# Reading an interface: a minibinder against YbeY

The target, endoribonuclease YbeY from Rhodospirillales: MTPSPPLEIAIEVAAPEWTAALPDAVAVAERALAAAHAGAGVGRAGPAEVSLVLAGDAMVAELNRAWRGKDGPTNVLSFPQDDGPGGDGPVPPGMPALLGDVVVAFGVTAGEARDQGIPLADHLSHLCVHGMLHLLGFDHEDADEADRMERLETEILGGLGVPDPYGKER

The starting design, a 78-residue minibinder: GPRVVFYITVNGEEYRVTILVFREDYDEEGDHPGYVVLFIRVKNYETGEIILLLLFIDEDADLQEIIEKIVEFLERRR

The predicted pose of the binder on its target:
């Protein structure tokens, strides 16, 4: 059995509503990010790191406007580390390479979970998996890429005991 | 958008500072909106602590001066 590459997960709870509504939010997110990293199957030499912010809607709205030019919050934003030649500078020996950041908005996420009748923990797990796959280079700009990403998300979430977020038996 | 990433050792501890720089576009003409948004993450690799800052600064503000203030803040923490 080949062990997965090491992943360091750095989680900041920027909005206290997260742990108020879901006391184990950090553990849920940590398991989801780890499962996505392992399940994605993309090899990365050496240890890696991902940053997650469990944020409020106001912070996400500012980032969404600044990054995507759209008003209001969205459920999750992903900021991949720029792979360009001059983007990062040298990584000191022994430090993990940063994959990037995922930022999840509490109010939007909780509202969506409520509207869909699903546990907040399951919805958070899905958004973390989705965000990590974006950091790892998966995309849904066309139908084939979207189908591949959604099937992978469903597989990863299934291993966590989270029902298929994209629907039931067809 | 433009990203500034650097590593610094302060008081024997290694940090990564990441600054994502965004310009707010208030109109479709592409003019600068009068301020810039900075999404700043400071990771302490000794402790695992992350300091997260979201700053709104004038478009003519000196980003280098902001970086110097981040370093001074880290120097004074211990």
């Amino acid at each position: 059995m080949t062990p997965s590459p090491p992943l360091e997960i750095a989680i900041e709870v920027a909005a206290p509503e997260w742990t108020a509504a879901l006391p184990d939010a950090v553990a849920v997110a940590e398991r989801a990010l780890a499962a996505a990293h392992a399940g994605a199957g993309v090899g990365r030499a050496g240890p890696a790191e991902v940053s997650l912010v469990l944020a409020g809607d106001a912070m996400v709205a500012e980032l969404n406007r600044a990054w995507r030019g759209k008003d209001g919050p969205t459920n999750v934003l992903s900021f991949p580390q720029d792979d360009g030649p001059g983007g990062d500078g040298p990584v000191p020996p022994g430090m993990p390479a940063l994959l990037g950041d995922v930022v999840v908005a509490f109010g939007v996420t909780a509202g969506e979970a409520r509207d869909q009748g699903i546990p907040l923990a399951d919805h958070l797990s899905h958004l973390c998996v989705h965000g990590m796959l974006h950091l790892l280079g998966f995309d849904h700009e066309d139908a084939d890429e979207a189908d591949r990403m959604e099937r992978l998300e469903t597989e990863i979430l299934g291993g966590l005991g989270v029902p298929d977020p994209y629907g039931k038996e067809r | 958008g433009p990203r500034v990433v650097f590593y610094i050792t302060v008081n024997g501890e290694e940090y990564r500072v990441t600054i994502l720089v965004f310009r707010e576009d208030y109109d479709e003409e592409g003019d600068h909106p009068g301020y810039v948004v900075l999404f700043i993450r400071v990771k302490n690799y000794e402790t695992g602590e992350i300091i997260l800052l979201l700053l709104f600064i004038d478009e003519d503000a000196d980003l280098q001066e902001i970086i110097e203030k981040i370093v001074e803040f880290l120097e004074r923490r211990r």

The site has three parts. Target strands supply a floor that mixes acidic residues (E8, E49, D101) with hydrophobic ones (A10, V53, F79, V103). On one side lies a helical stretch from M59 to W67, and on the other a loop carrying P92, M95 and P96. The binder meets this surface with four strands and a loop.

All structures and binding outcomes here are computed, and none comes from an experiment. Each trial makes one mutation in the incumbent, the best design so far, and is judged against it.

## The binder's middle strands

Trial 1 is R41A. Binder R41, on strand 3, forms a salt bridge with target D101. If this mutation is made, binding to the target is likely to be poorer. The variant cannot be placed reliably, so there are no new contacts to inspect. Alanine removes both charge and reach, and may simply be too short to meet the target, though this trial cannot separate the two effects.

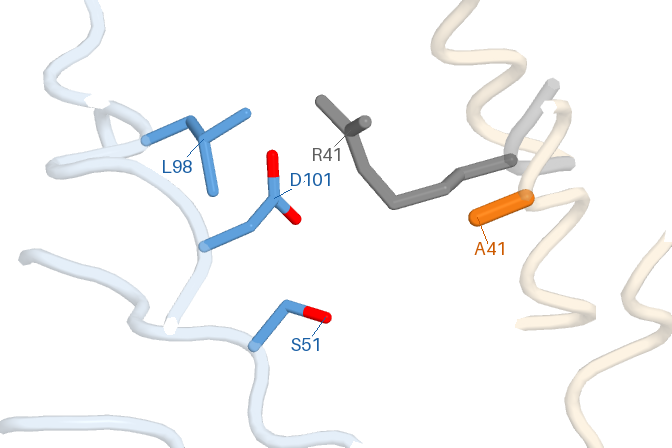
R41A near target S51, L98 and D101, with the old side chain in gray, the new one in orange and target residues in blue. Each close-up shows one of several predicted models, with close polar atoms joined by dashes; the discussion ignores those that don't recur across predictions.

Trial 2 is L20D, on strand 2, where the leucine rests against target F79. Engineered into the incumbent, the mutation is predicted to tighten binding, and it is carried forward. The aspartate gives up F79 and sits near target D101, a pairing of like charges that would normally repel. Elsewhere, binder R3 gains a hydrogen bond to the backbone of target F79, and binder Y45 settles against target E49. The local contacts do not explain the gain, which may come from a small adjustment across the interface.

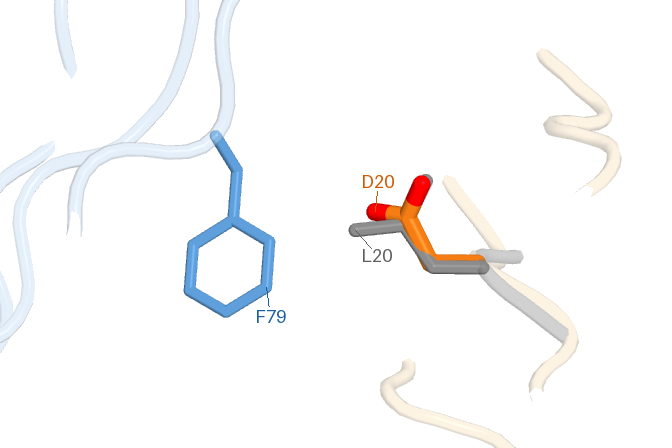
L20D beside target F79.

Trial 3 is R16Y, also on strand 2. The arginine pairs with the charge of target E49 and lies along target L98. With R16Y, the binder is expected to hold the target less firmly, and its position on the target becomes uncertain. Arginine offers a flexible hydrocarbon stem and a positive tip, and a rigid, neutral ring probably cannot serve both partners.

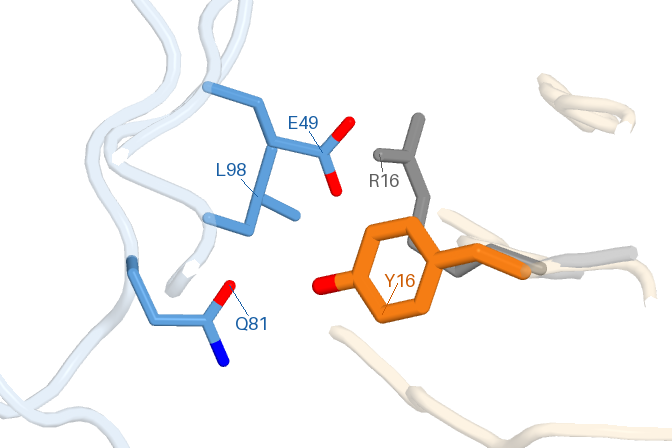
R16Y laid onto the earlier design's pose, with target E49, Q81 and L98.

Trial 4, R41W, returns to the arginine that bridges to target D101. Note that R41W is expected to weaken the complex. Again, no dependable arrangement emerges. Since neither alanine nor tryptophan serves, filling space is not enough; the broad indole may be too bulky to sit against the target's strands.

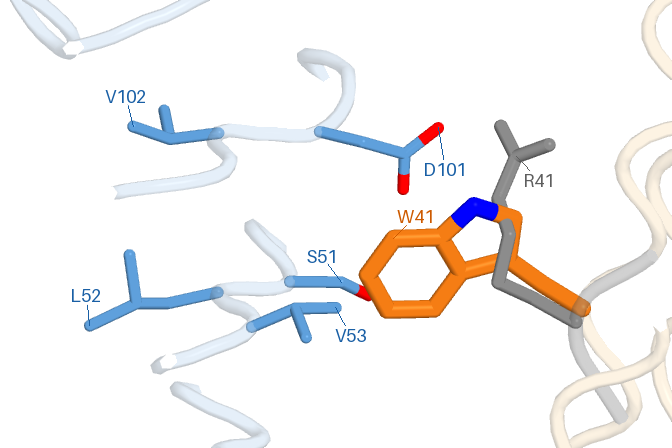
R41W among target S51, L52, V53, D101 and V102.

Trial 5 is F39Y. This strand 3 phenylalanine sits in a hydrophobic patch formed by target L63, F79 and V103. If the hydroxyl is added, binding is likely to be poorer. The tyrosine keeps L63 and F79 but loses V103, and binder R3 loses its hydrogen bond to the target F79 backbone. Burying a hydroxyl without a partner is costly, which may push the ring out of its best position.

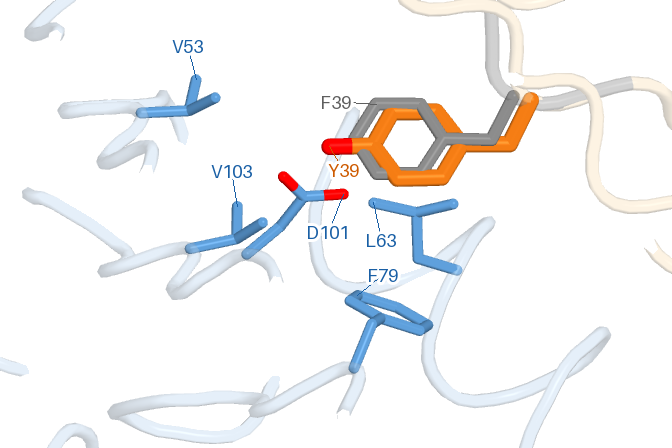
F39Y with target V53, L63, F79, D101 and V103.

## The side facing the target's proline-rich loop

Trial 6 is Y7S, on strand 1. In the incumbent, the tyrosine lies against V91, P92 and M95 of the target loop. Introduced here, Y7S is predicted to loosen binding greatly, and the complex has no well-defined geometry. Aromatic rings stack well on proline and methionine, and serine, despite its hydroxyl, presumably offers too little surface to hold this loop.

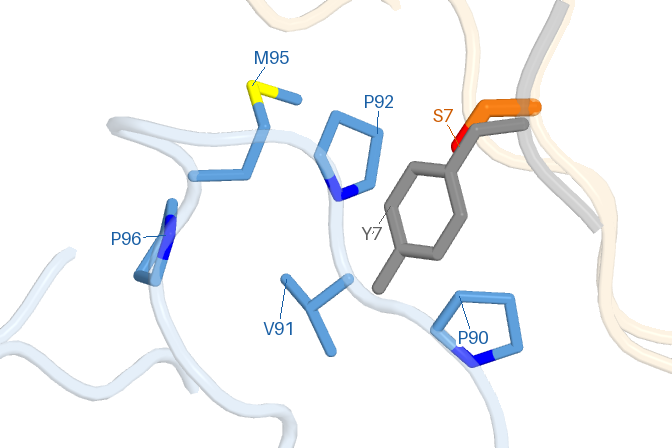
Y7S laid onto the earlier design's pose, beside target P90, V91, P92, M95 and P96.

Trial 7, Y7F, removes only the hydroxyl from the same ring against target V91, P92 and M95. With Y7F, the binder is predicted to hold the target less firmly, though the drop is smaller than with serine. The phenylalanine retains only P92. Binder K43 also loses touch with target A10, and binder Y45 no longer rests against target E49. The two trials suggest that the ring does much of the work, but that the whole tyrosine is needed to seat it well.

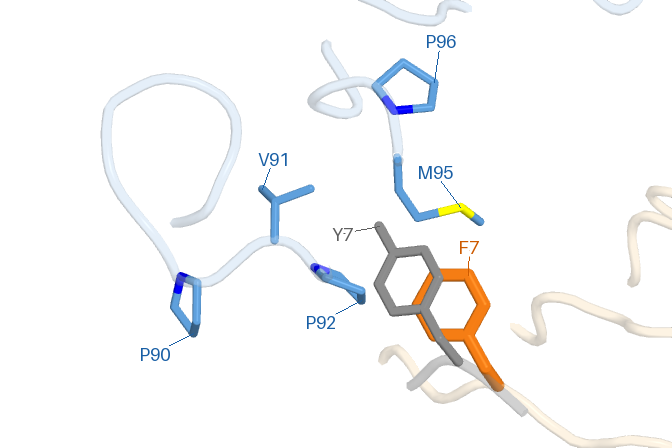
Y7F beside target P90, V91, P92, M95 and P96.

Trial 8 is Y45H, in a binder loop. The tyrosine hydrogen-bonds to target E49 and leans on both E49 and M95. Y45H is expected to weaken the complex, and no trustworthy placement is found. Histidine can also donate a hydrogen bond, but it is shorter and more polar, so it may fail to reach the glutamate while covering the methionine.

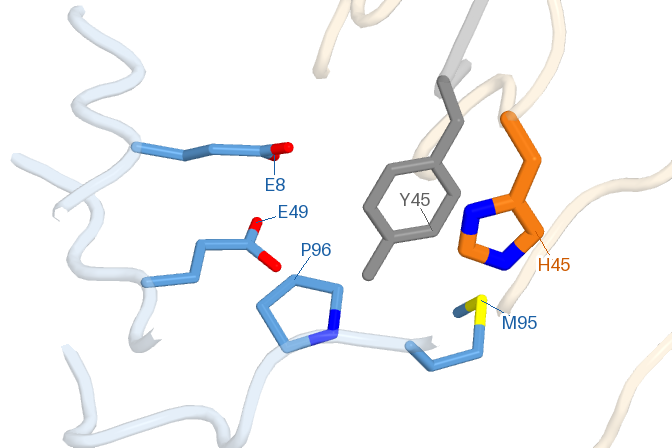
Y45H with target E8, E49, M95 and P96.

## Strand 4 and the helical side

Trial 9 is F56Y, on strand 4, where the ring touches target E62. If F56Y is made, binding is likely to be comparable, so the incumbent stays. The tyrosine keeps that contact and adds a hydrogen bond to E62. Such a bond may only replace those that both groups already make with water. Compare F39Y: the same mutation is tolerated beside a glutamate and disfavored in a hydrophobic patch.

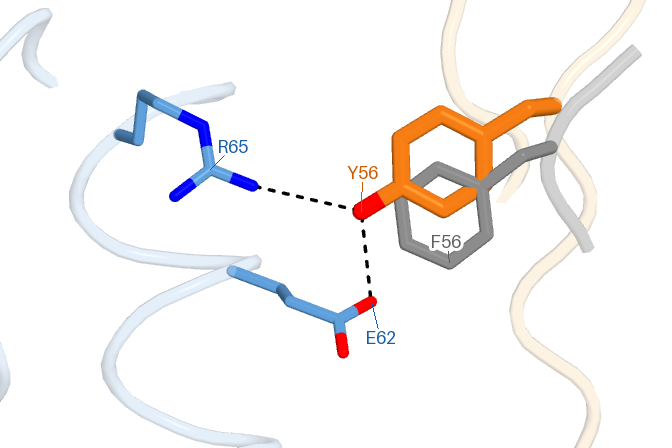
F56Y near target E62 and R65.

Trial 10 is I50L, on the same strand. The isoleucine contacts target A10 and E12. Engineered into the incumbent, I50L is predicted to tighten binding, and it is kept. Leucine retains both partners and also reaches target S51, while binder R41 now nestles against target D101. The two isomers are equal in size, so the likely cause is shape: branching farther from the backbone seems to suit this surface.

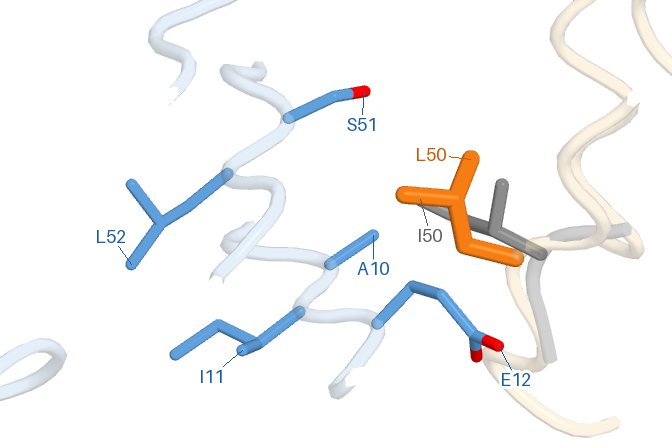
I50L against target A10, I11, E12, S51 and L52.

Trial 11 is F22Q, on strand 2. The phenylalanine touches A66 and W67 of the target helix, as well as target F79. With F22Q, the binder is expected to hold the target more firmly, and this variant becomes the incumbent. Glutamine gives up F79, stays against A66 and W67, and hydrogen-bonds to the A66 backbone. Binder R3 gains a salt bridge to target D101, and binder D20 meets target W67 while lying near the like charge of D101. Backbone carbonyls toward a helix end often lack partners, so an amide may suit this spot, and the slimmer side chain may also let its neighbors settle.

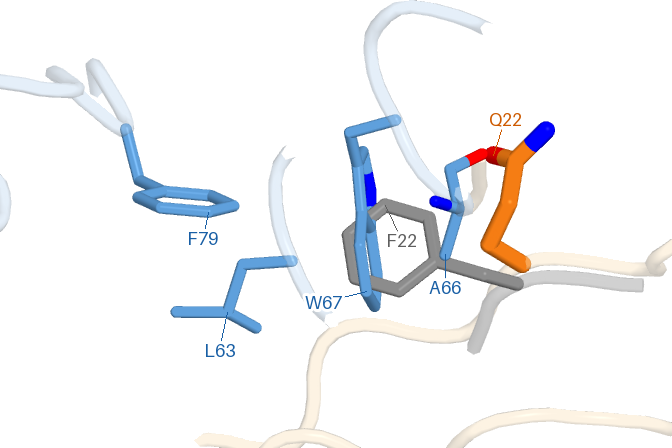
F22Q with target L63, A66, W67 and F79.

Trial 12 is L52V, back on strand 4, where the leucine meets target E12 and V53. Note that L52V is expected to strengthen the complex; it too is carried forward. Valine keeps the same partners. Its neighbor, binder L50, now reaches target I11, while binder R3 loses the salt bridge to target D101. Valine favors strand geometry, and its smaller size may let this strand lie closer to the target.

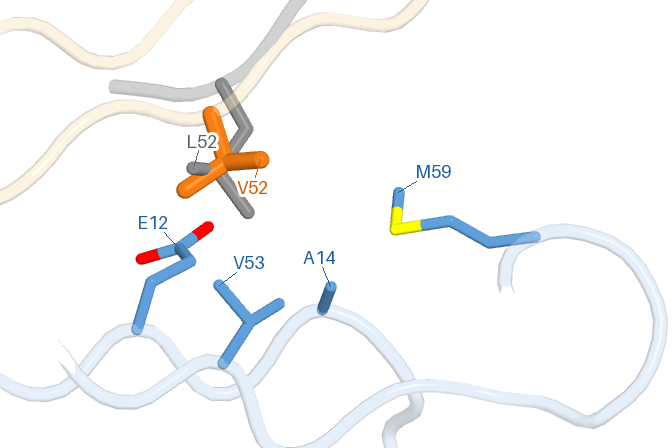
L52V near target E12, A14, V53 and M59.

## Across the binder's sheet

Trial 13 is E14D, on strand 2, where the glutamate brushes target M95. If the side chain is shortened in this way, binding is likely to be comparable, and the incumbent is unchanged. Aspartate still touches M95, which suggests that this contact does not depend on exact length.

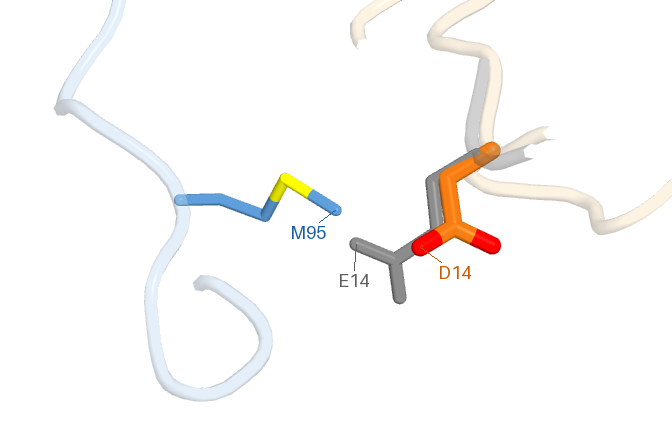
E14D beside target M95.

Trial 14 is R41L. The arginine now both lies against target D101 and forms a salt bridge with it. Placed in the incumbent, R41L is predicted to preserve binding, which is not enough for it to be adopted. Leucine keeps touching D101, and binder R3 takes up a salt bridge to that residue, giving up its hydrogen bond to the target P80 backbone and its contact with target Q81. Binder E24 gains a hydrogen bond to the target A66 backbone.

The charge at position 41 is therefore dispensable in this design. A medium-sized aliphatic side chain may fill the space while R3 compensates. Alanine and tryptophan are tested in earlier incumbents, so the comparison with them is imperfect.

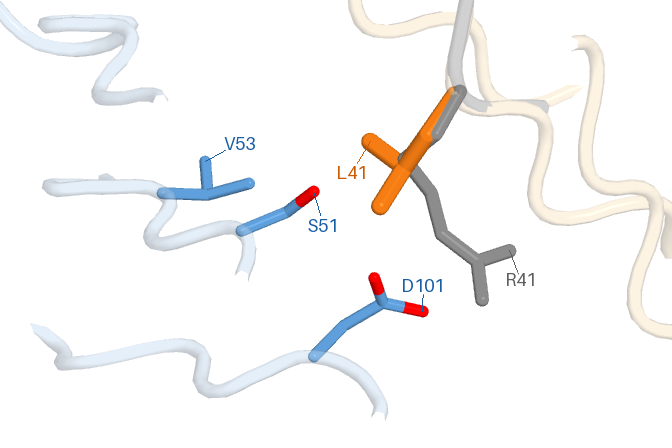
R41L with target S51, V53 and D101.

Trial 15 is F6H, on strand 1, at a position with no lasting contact with the target. With F6H, the binder is expected to hold the target just as firmly, and the incumbent stays. Histidine makes no persistent contact either. Side chains alternate faces along a strand, so this one probably points away from the surface that binder Y7 uses.

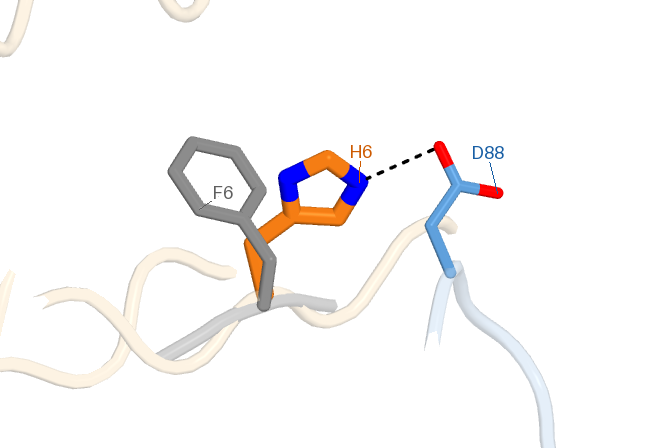
F6H, with target D88 shown.

Trial 16 is F39L. The phenylalanine now contacts target L63, W67, F79 and V103. F39L is expected to weaken the complex, and it is set aside. Leucine keeps L63 and F79 but loses W67 and V103. Together with F39Y, this suggests that the patch needs a side chain that is both large and entirely nonpolar.

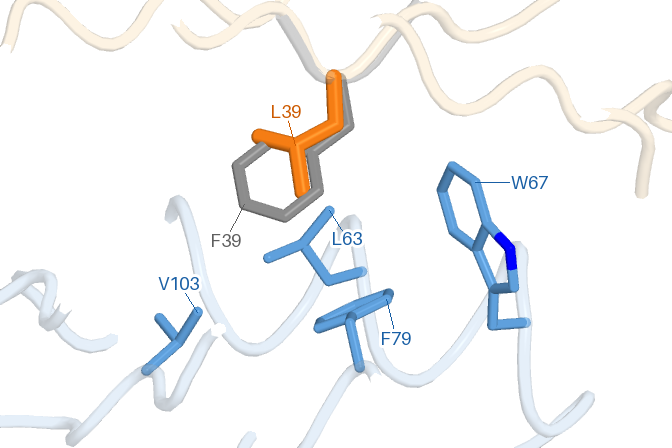
F39L among target L63, W67, F79 and V103.

## The resulting design

The best design comes from trial 12 and carries L20D, F22Q, I50L and L52V. It is predicted to bind far better than the start, and its interface is modelled with confidence.

Its sequence: GPRVVFYITVNGEEYRVTIDVQREDYDEEGDHPGYVVLFIRVKNYETGELIVLLLFIDEDADLQEIIEKIVEFLERRR

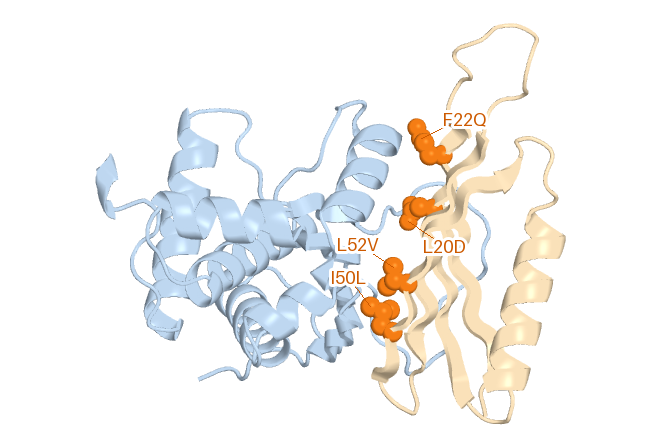
The whole final complex, with the target in pale blue, the binder in pale orange and the side chains that differ from the start as orange spheres.

## What this target wants from a binder

The predictions favor keeping three aromatic anchors on the binder: F39 in the patch of target L63, W67, F79 and V103, Y7 against the target's V91, P92 and M95, and Y45 across target E49 and M95. They also favor arginine at 16, facing target E49 and L98. Position 41, beside target D101, accepts arginine or, in the final background, leucine.

Around these anchors, fit appears to matter more than bulk. The predictions prefer leucine at 50 and valine at 52 against the target's strands, glutamine at 22 against its helix, and aspartate at 20, although that last preference is unexplained. Positions 6, 14 and 56 tolerate the substitutions tried.

The changes to avoid, on these predictions, are a hydroxyl or a smaller side chain at 39, tyrosine at 16, histidine at 45, and a very small or very bulky residue at 41. Position 7 is best left as tyrosine, since losing its hydroxyl is disfavored and losing its ring brings the largest predicted drop of all.